Client: The site on my target, a nucleotidyltransferase domain-containing protein from Filobacillus milosensis, features a phenylalanine on a helix, near a cluster of aspartates.

The target sequence is MLDVAIKYLKDKINPEYIILFGSQKEGLTHPKSDIDLAYYSIMKITPYELFLIAQELADLIGYDVDLIDLSEATTVMKAQIFYTGEVIFCNNEKVRQEHHMYSYRMYAKLNEEREVILDRIKESGSVYGE

My starting nanobody is EVQLQASGGGFVQPGGSLRLSCAASGSLSSLKKVGWFRQAPGKEREFVSAINSRFGDRSYYADSVKGRFTISRDNSKNTVYLQMNSLRAEDTATYYCAPPKGLLRTLRYSYWGQGTQVTVSS

This is the structural model for those sequences.
């Protein structure tokens, strides 16, 4: 199943790497659970094209597929994917490691900014917007 | 099996707006994806928009409608909406909504219900 997905995505997207995450990574609890895949590629693929690729892949393997372009993912989403996911294909380990480290740094920076805001709320004695 | 029914079509002037509804017979929350397709007379059915509720709501749009149409989902009303603004004559078609299996190339026609007609003319 994953071998079929990797072969298909190599042909359509030319990924530098693919990460399996979500319920499939965590040992599926249901036979029809979604397959969650994240990837990076230098090819520019529109969200519509990516949606169609994911649906064609779902038709081939018999599972619903979510396909995430890491270049478009949020800082929180990237961190979650890199931290909890499993690399199932990699054609460029250097790029993958650089992206992993960068996503960690950005997530850490985001947490530092939130901590400063929370400290200012505590100092003011009010809980604003939260 | 959740059934989907499109409604809200009508006649509208160019530049006008319509909101289409896709009502679910069961709980909409059991469907992770819902898509809109359209078919004009003599043309193949084409993708319009889809919404996916996994990992936050993510919306997809065909290039021809991006920036003019907005898809949204309201689980409390068991309905997916397609807000269509700045309508053009080329938007004239029968609009269908479909569950995930209806989005698959090989099976999609089997899962489409009745559509709703949208006509844009002066």
């Amino acid at each position: 199943m994953l071998d079929v997905a990797i072969k298909y995505l190599k042909d359509k997207i030319n990924p530098e790497y693919i990460i399996l995450f979500g319920s499939q990574k965590e040992g599926l609890t249901h036979p029809k659970s979604d397959i969650d895949l994240a990837y990076y590629s230098i090819m520019k693929i529109t969200p519509y094209e990516l949606f169609l690729i994911a649906q064609e892949l779902a038709d081939l393997i018999g599972y619903d597929v979510d396909l995430i372009d890491l270049s478009e993912a949020t800082t929180v989403m990237k961190a979650q994917i890199f931290y909890t996911g499993e690399v199932i294909f990699c054609n460029n380990e250097k790029v993958r490691q650089e992206h992993h480290m960068y996503s960690y740094r950005m997530y850490a920076k985001l947490n530092e900014e939130r901590e400063v805001i929370l400290d200012r709320i505590k100092e003011s004695g009010s809980v604003y917007g939260e | 099996e959740v059934q989907l029914q499109a409604s809200g079509g009508g006649f509208v002037q160019p530049g006008g707006s319509l909101r289409l509804s896709c009502a679910a017979s069961g709980s909409l929350s059991s469907l992770k994806k819902v898509g809109w397709f359209r078919q004009a007379p003599g043309k193949e059915r084409e993708f319009v928009s889809a919404i996916n509720s996994r990992f936050g709501d993510r919306s997809y749009y065909a290039d021809s409608v991006k920036g003019r149409f907005t898809i949204s989902r309201d689980n409390s009303k068991n309905t997916v909406y397609l807000q269509m603004n700045s309508l053009r004559a080329e938007d004239t078609a029968t609009y269908y909504c479909a569950p995930p299996k209806g989005l698959l190339r090989t099976l999609r026609y089997s899962y489409w219900g009745q559509g709703t007609q949208v006509t844009v003319s002066s």

Consultant: Numbering runs sequentially along each chain. The structures and binding effects are all computed, with nothing measured in an assay. That phenylalanine is F51, initially covered by nanobody F47, A50 and Y60, while nanobody K33, R54 and R58 pair with the aspartates. Each round is compared with the reference, the best design so far.

Client: What does N52S do in CDR2?

Consultant: The predicted effect is negative. N52 hydrogen-bonds to target D66, which the shorter serine may not reach, but the mutant yields no reliable structure to check. The start remains the reference.

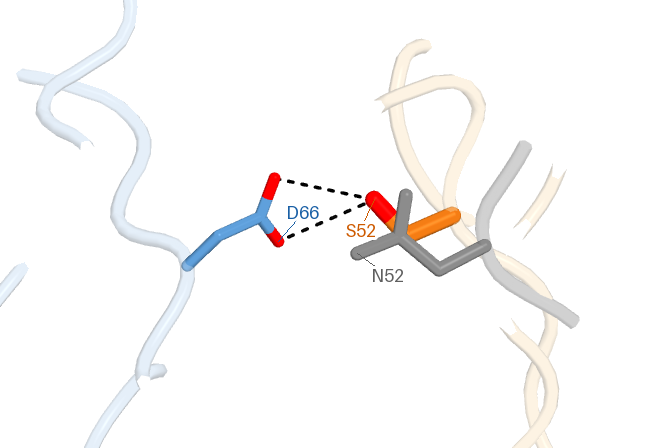
N52S near target D66, with the old side chain gray, the new one orange and target residues blue. Dashes in these pictures mark polar contacts in a single prediction; only those that persist from model to model count as bonds in the text.

Client: And L104K in CDR3?

Consultant: Predicted affinity is higher, so this becomes the reference. Leucine only grazes target D59, whereas lysine rests against it and makes a backbone hydrogen bond. The backbones of nanobody G102 and L103 also bond to target Q55, suggesting that the loop settles better along the helix.

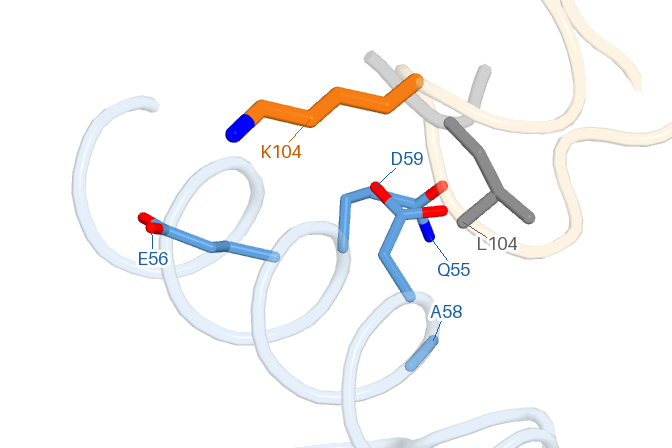
L104K with target Q55, A58 and D59.

Client: What about R58K+L103F?

Consultant: Predicted binding is sharply reduced, and neither mutation stays. In the reference, R58 in CDR2 pairs with target D66, and L103 lies against target Q55. Shorter reach or extra bulk could be responsible, but the modelled complex is too uncertain to say.

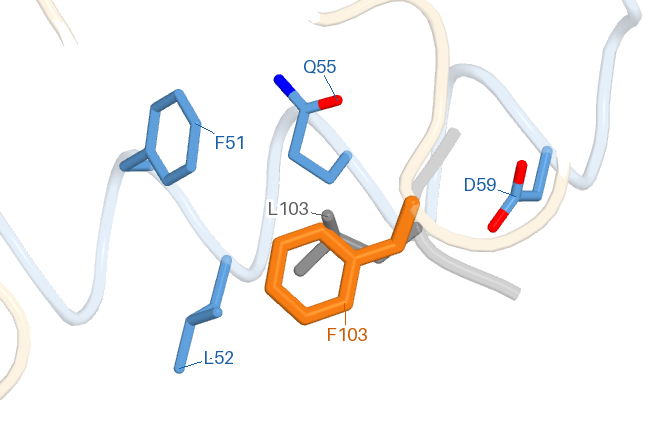
L103F with target F51, Q55 and D59.

Client: How does K32R+P100I+K101R fare?

Consultant: The predicted effect is positive, and all three enter the reference. In CDR1, lysine 32 pairs only with target D34, while arginine's broad charged group also reaches D36 and D66. Nanobody positions 100 and 101 touch the target lightly before and after. The wider charge pairing is a plausible cause, though no mutation is isolated.

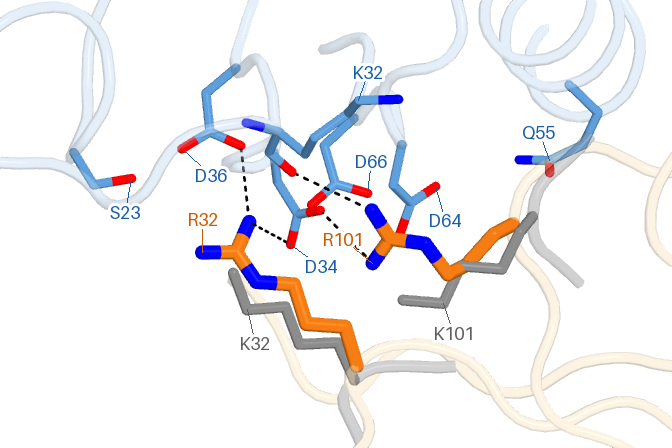
K32R and K101R with target D34, D36, D64 and D66.

Client: Then K33W+I100P?

Consultant: Predicted binding is improved, giving a new reference. Nanobody position 33 trades salt bridges to target D64 and D66 for tryptophan contact with target F51. The restored proline also sits against that ring, where isoleucine only brushes it. Together they may bury F51 well enough to outweigh the lost charge pairs.

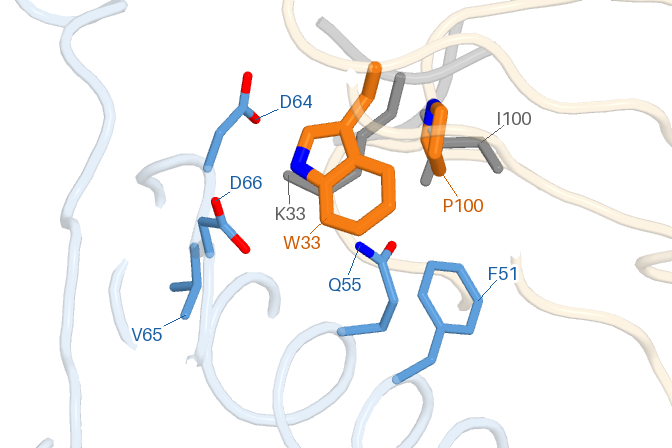
K33W and I100P with target F51, D64 and D66.

Client: What follows from K104H+R105M?

Consultant: Predicted affinity is much lower, so the reference stands. Histidine keeps the backbone bond to target D59 but no longer nestles against it. Methionine loses the hydrogen bonds R105 makes to target A58 and D59. Removing positive charge beside an aspartate probably hurts too.

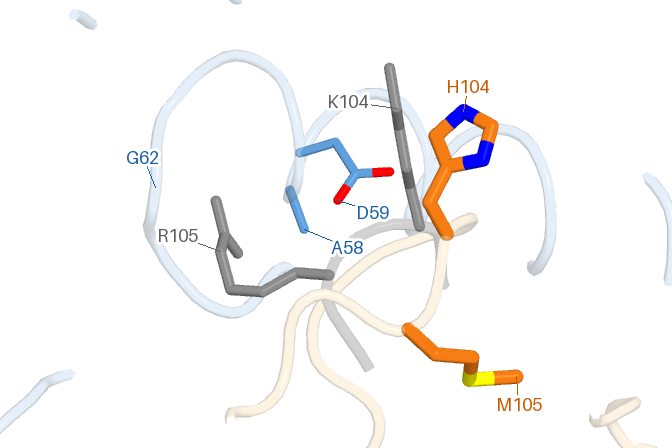
K104H and R105M with target A58 and D59.

Client: And R32L+P100D+L103E?

Consultant: The predicted effect is strongly negative, and the set is dropped. Leucine touches the acidic patch without arginine's salt bridges. The new aspartate lies near target D64, inviting repulsion, and the glutamate loses L103's hold on target F51, Q55 and D59. The whole nanobody shifts, which blurs each mutation's share.

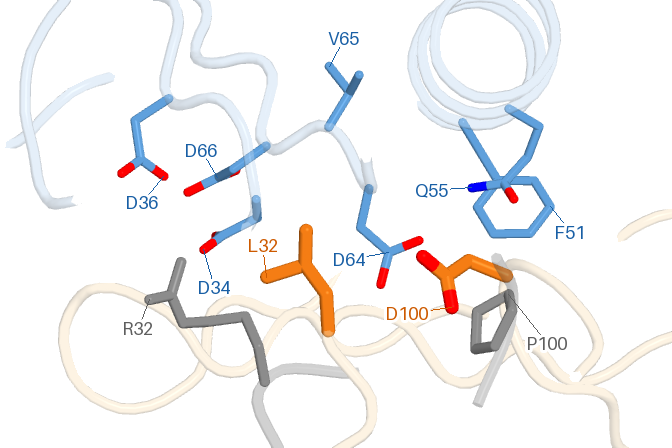
R32L and P100D with target D34, D36, F51 and D64.

Client: What happens with N52G+R54H+F55L in CDR2?

Consultant: Predicted binding is greatly reduced, leaving the reference as it is. Glycine gives up a faint contact with target D66. Histidine makes a hydrogen bond to target D36 in place of a salt bridge. Leucine keeps F55's contacts with target F21, I68 and M77 but misses I81, so it may underfill this hydrophobic patch.

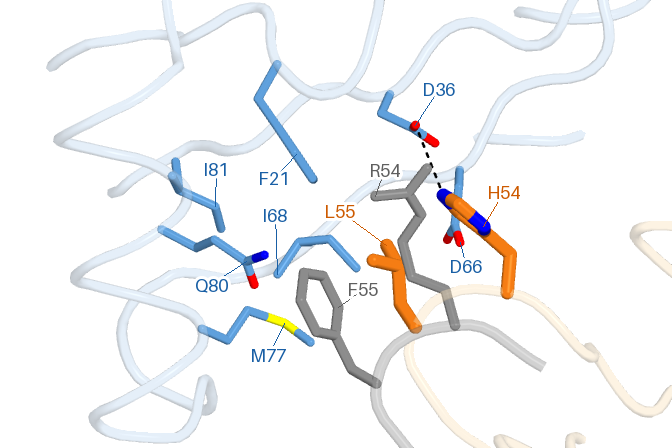
F55L and R54H with target F21, D36, M77 and I81.

Client: How about F55M alone?

Consultant: Predicted affinity is lower, and phenylalanine stays. Methionine reaches target Q80 but loses I68, while nanobody R54 leaves target F21. A rigid ring seems to fit here better than a flexible chain.

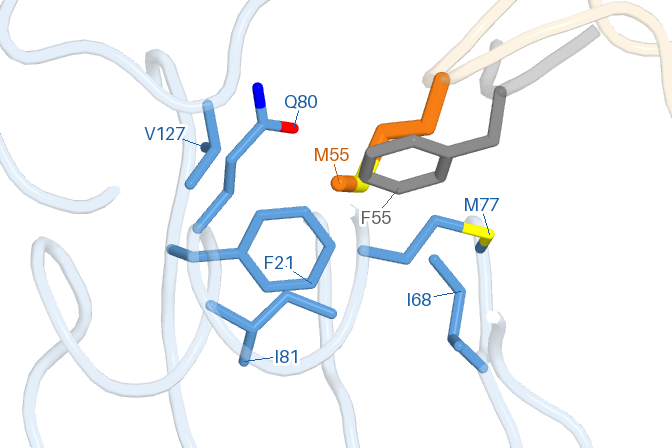
F55M with target F21, I68, M77 and Q80.

Client: And L28I+P100V+R101F?

Consultant: The predicted effect is negative, so none is kept. Nanobody position 28 has no lasting contact either way. Valine loses proline's contact with target F51, and phenylalanine cannot replace R101's salt bridge to target D64. Either loss could matter.

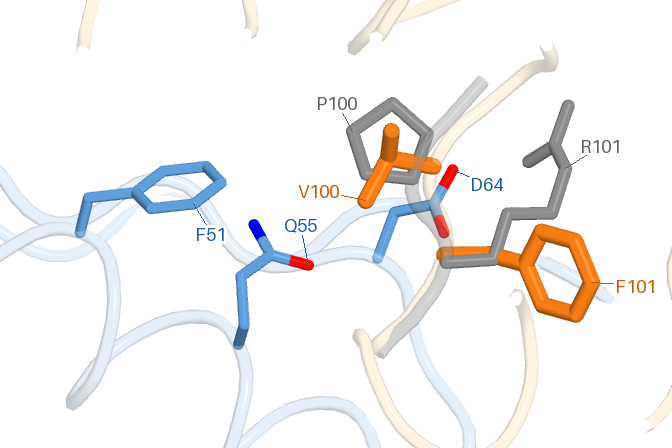
R101F and P100V with target F51 and D64.

Client: What does F55M+G102R give?

Consultant: Much lower predicted affinity, and the reference holds. The drop exceeds that of F55M alone, implicating G102R. Glycine's backbone bonds to target Q55, and arginine may crowd that approach, although there is no trustworthy structure to confirm it.

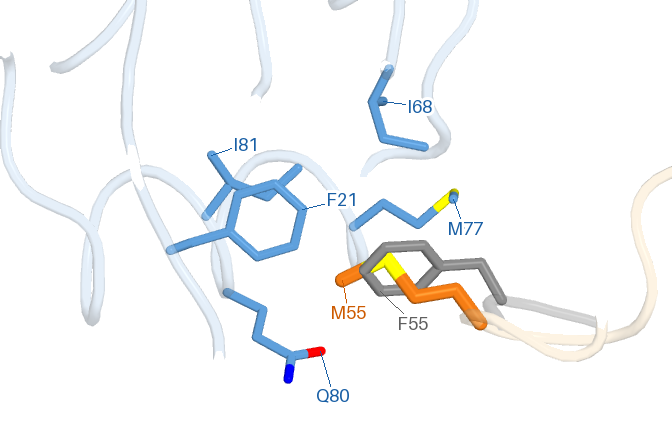
F55M with target F21, I68, M77 and I81.

Client: What about W33R+F55W+R105D?

Consultant: Predicted binding is heavily reduced, so these are discarded. Arginine 33 pairs with target D34 and D64 but abandons F51. Tryptophan 55 hydrogen-bonds to target D36 while losing I68, M77 and I81. Aspartate 105 puts negative charge beside target D59. The new polar bonds apparently cannot cover these costs.

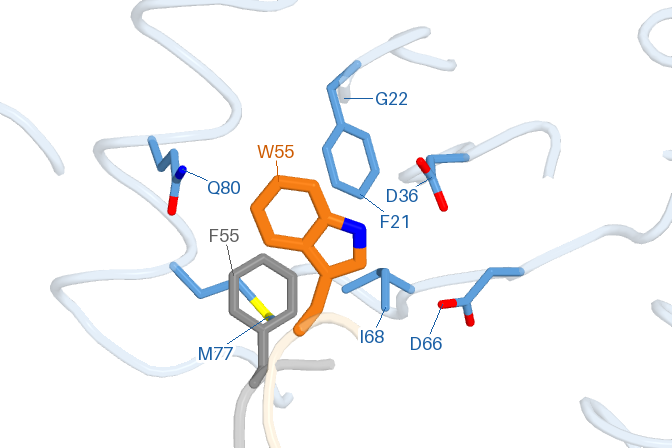
F55W with target F21, D36, I68 and M77.

Client: And W33K+R101V?

Consultant: The predicted effect is markedly negative, and the reference is retained. Lysine regains salt bridges to target D64 and D66 at the expense of F51. Valine touches target D64 without pairing with its charge, and nanobody R58 loses its bridge to D66.

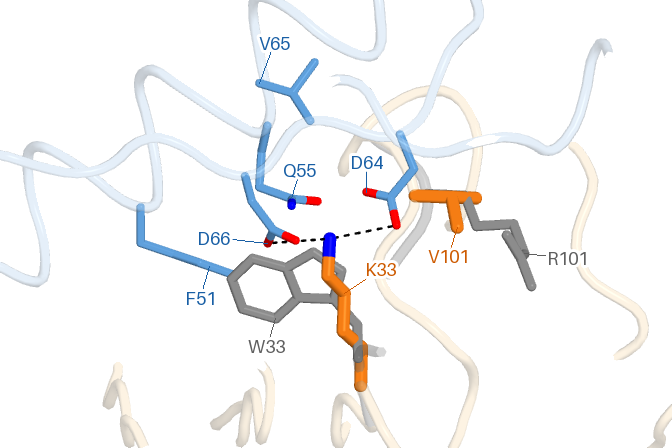
W33K and R101V with target F51, D64 and D66.

Client: How does R32K+R101T do?

Consultant: Predicted affinity is far lower, so both arginines stay. Lysine preserves the salt bridges to target D34 and D36, while threonine loses the one to D64. That points toward nanobody position 101, though the contacts hardly explain so large a drop.

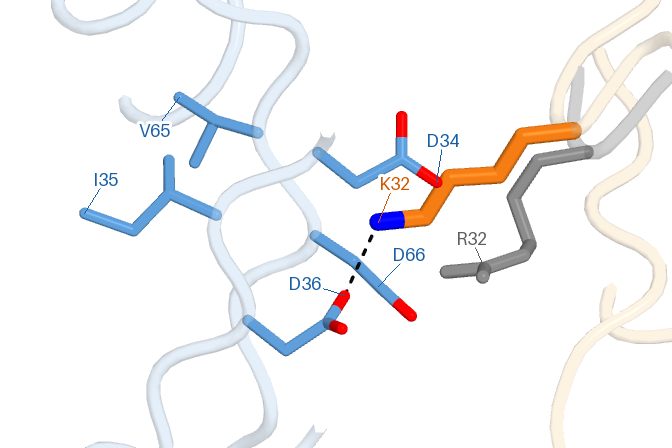
R32K with target D34, D36 and D66.

Client: And P100R by itself?

Consultant: Predicted binding is substantially reduced, and proline remains. Arginine still touches target F51 and adds a hydrogen bond to Q55. However, nanobody G102 loses its own bond to Q55, and L103 comes off F51. Proline may hold CDR3 in a shape that serves its neighbors.

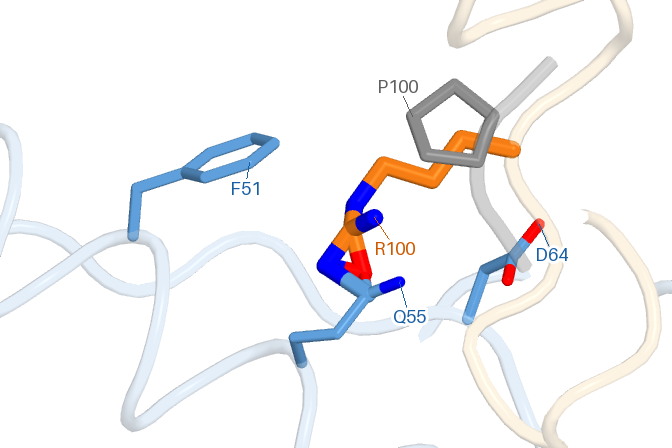
P100R with target F51, Q55 and D64.

Client: What does A50I do in CDR2?

Consultant: The predicted effect is severely negative, so alanine stays. Its methyl group sits against target F51, probably leaving no room for a branched side chain. No dependable complex emerges, so a clash is only an inference.

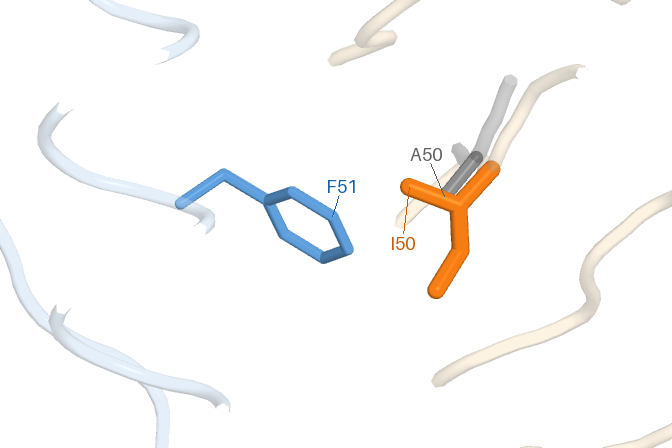
A50I with target F51.

Client: And R54N+R105K?

Consultant: Predicted binding is essentially unchanged, and the reference is kept. Asparagine exchanges R54's contacts with target F21 and D36 for a hydrogen bond to D66. Lysine keeps the positive charge and still bonds to target D59. Both may be tolerated, or their effects may cancel.

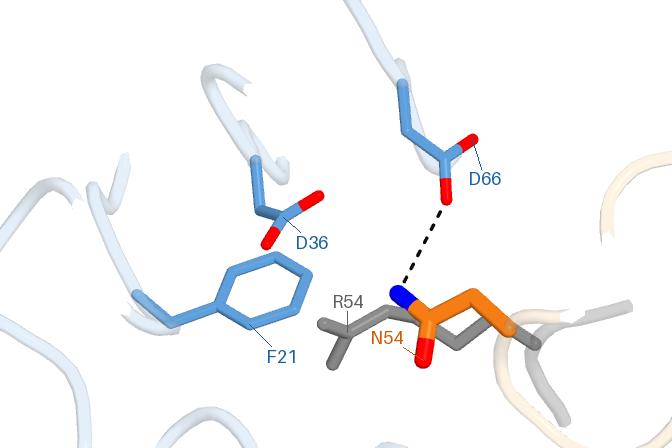
R54N with target F21, D36 and D66.

Client: Which design comes out best overall?

Consultant: The one carrying K32R+K33W+K101R+L104K. Its predicted affinity is far higher than the start's, and its modelled interface is confident.

Its sequence is EVQLQASGGGFVQPGGSLRLSCAASGSLSSLRWVGWFRQAPGKEREFVSAINSRFGDRSYYADSVKGRFTISRDNSKNTVYLQMNSLRAEDTATYYCAPPRGLKRTLRYSYWGQGTQVTVSS

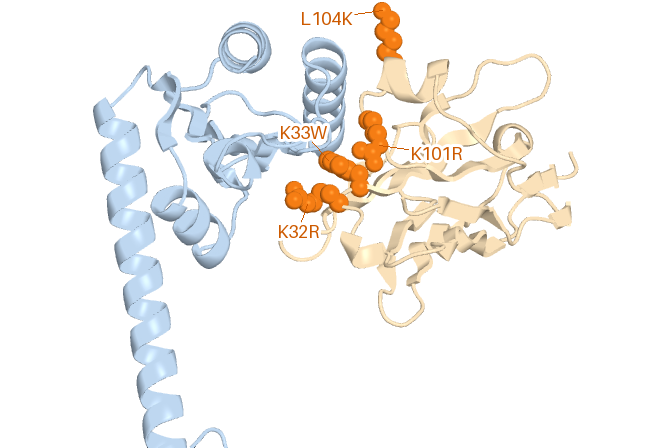
The final complex, with the target pale blue, the nanobody pale orange and side chains that differ from the start as orange spheres.

Client: So what does this target want from a binder?

Consultant: The predictions favor enclosing target F51 with nanobody W33, F47, Y60 and L103, alongside a small A50 and a rigid P100. The hydrophobic patch of target F21, I68, M77 and I81 is best served by phenylalanine at nanobody position 55.

For target D34, D36, D64 and D66, they favor arginines at nanobody positions 32, 58 and 101, with N52 retained and position 54 apparently more forgiving. Along target Q55 to D59, they favor backbone hydrogen bonds from CDR3, with glycine at 102 and positive side chains at 104 and 105.

They argue against acidic residues near the target's aspartates, extra bulk at nanobody positions 50 and 102, and giving up hydrophobic contact to gain a salt bridge.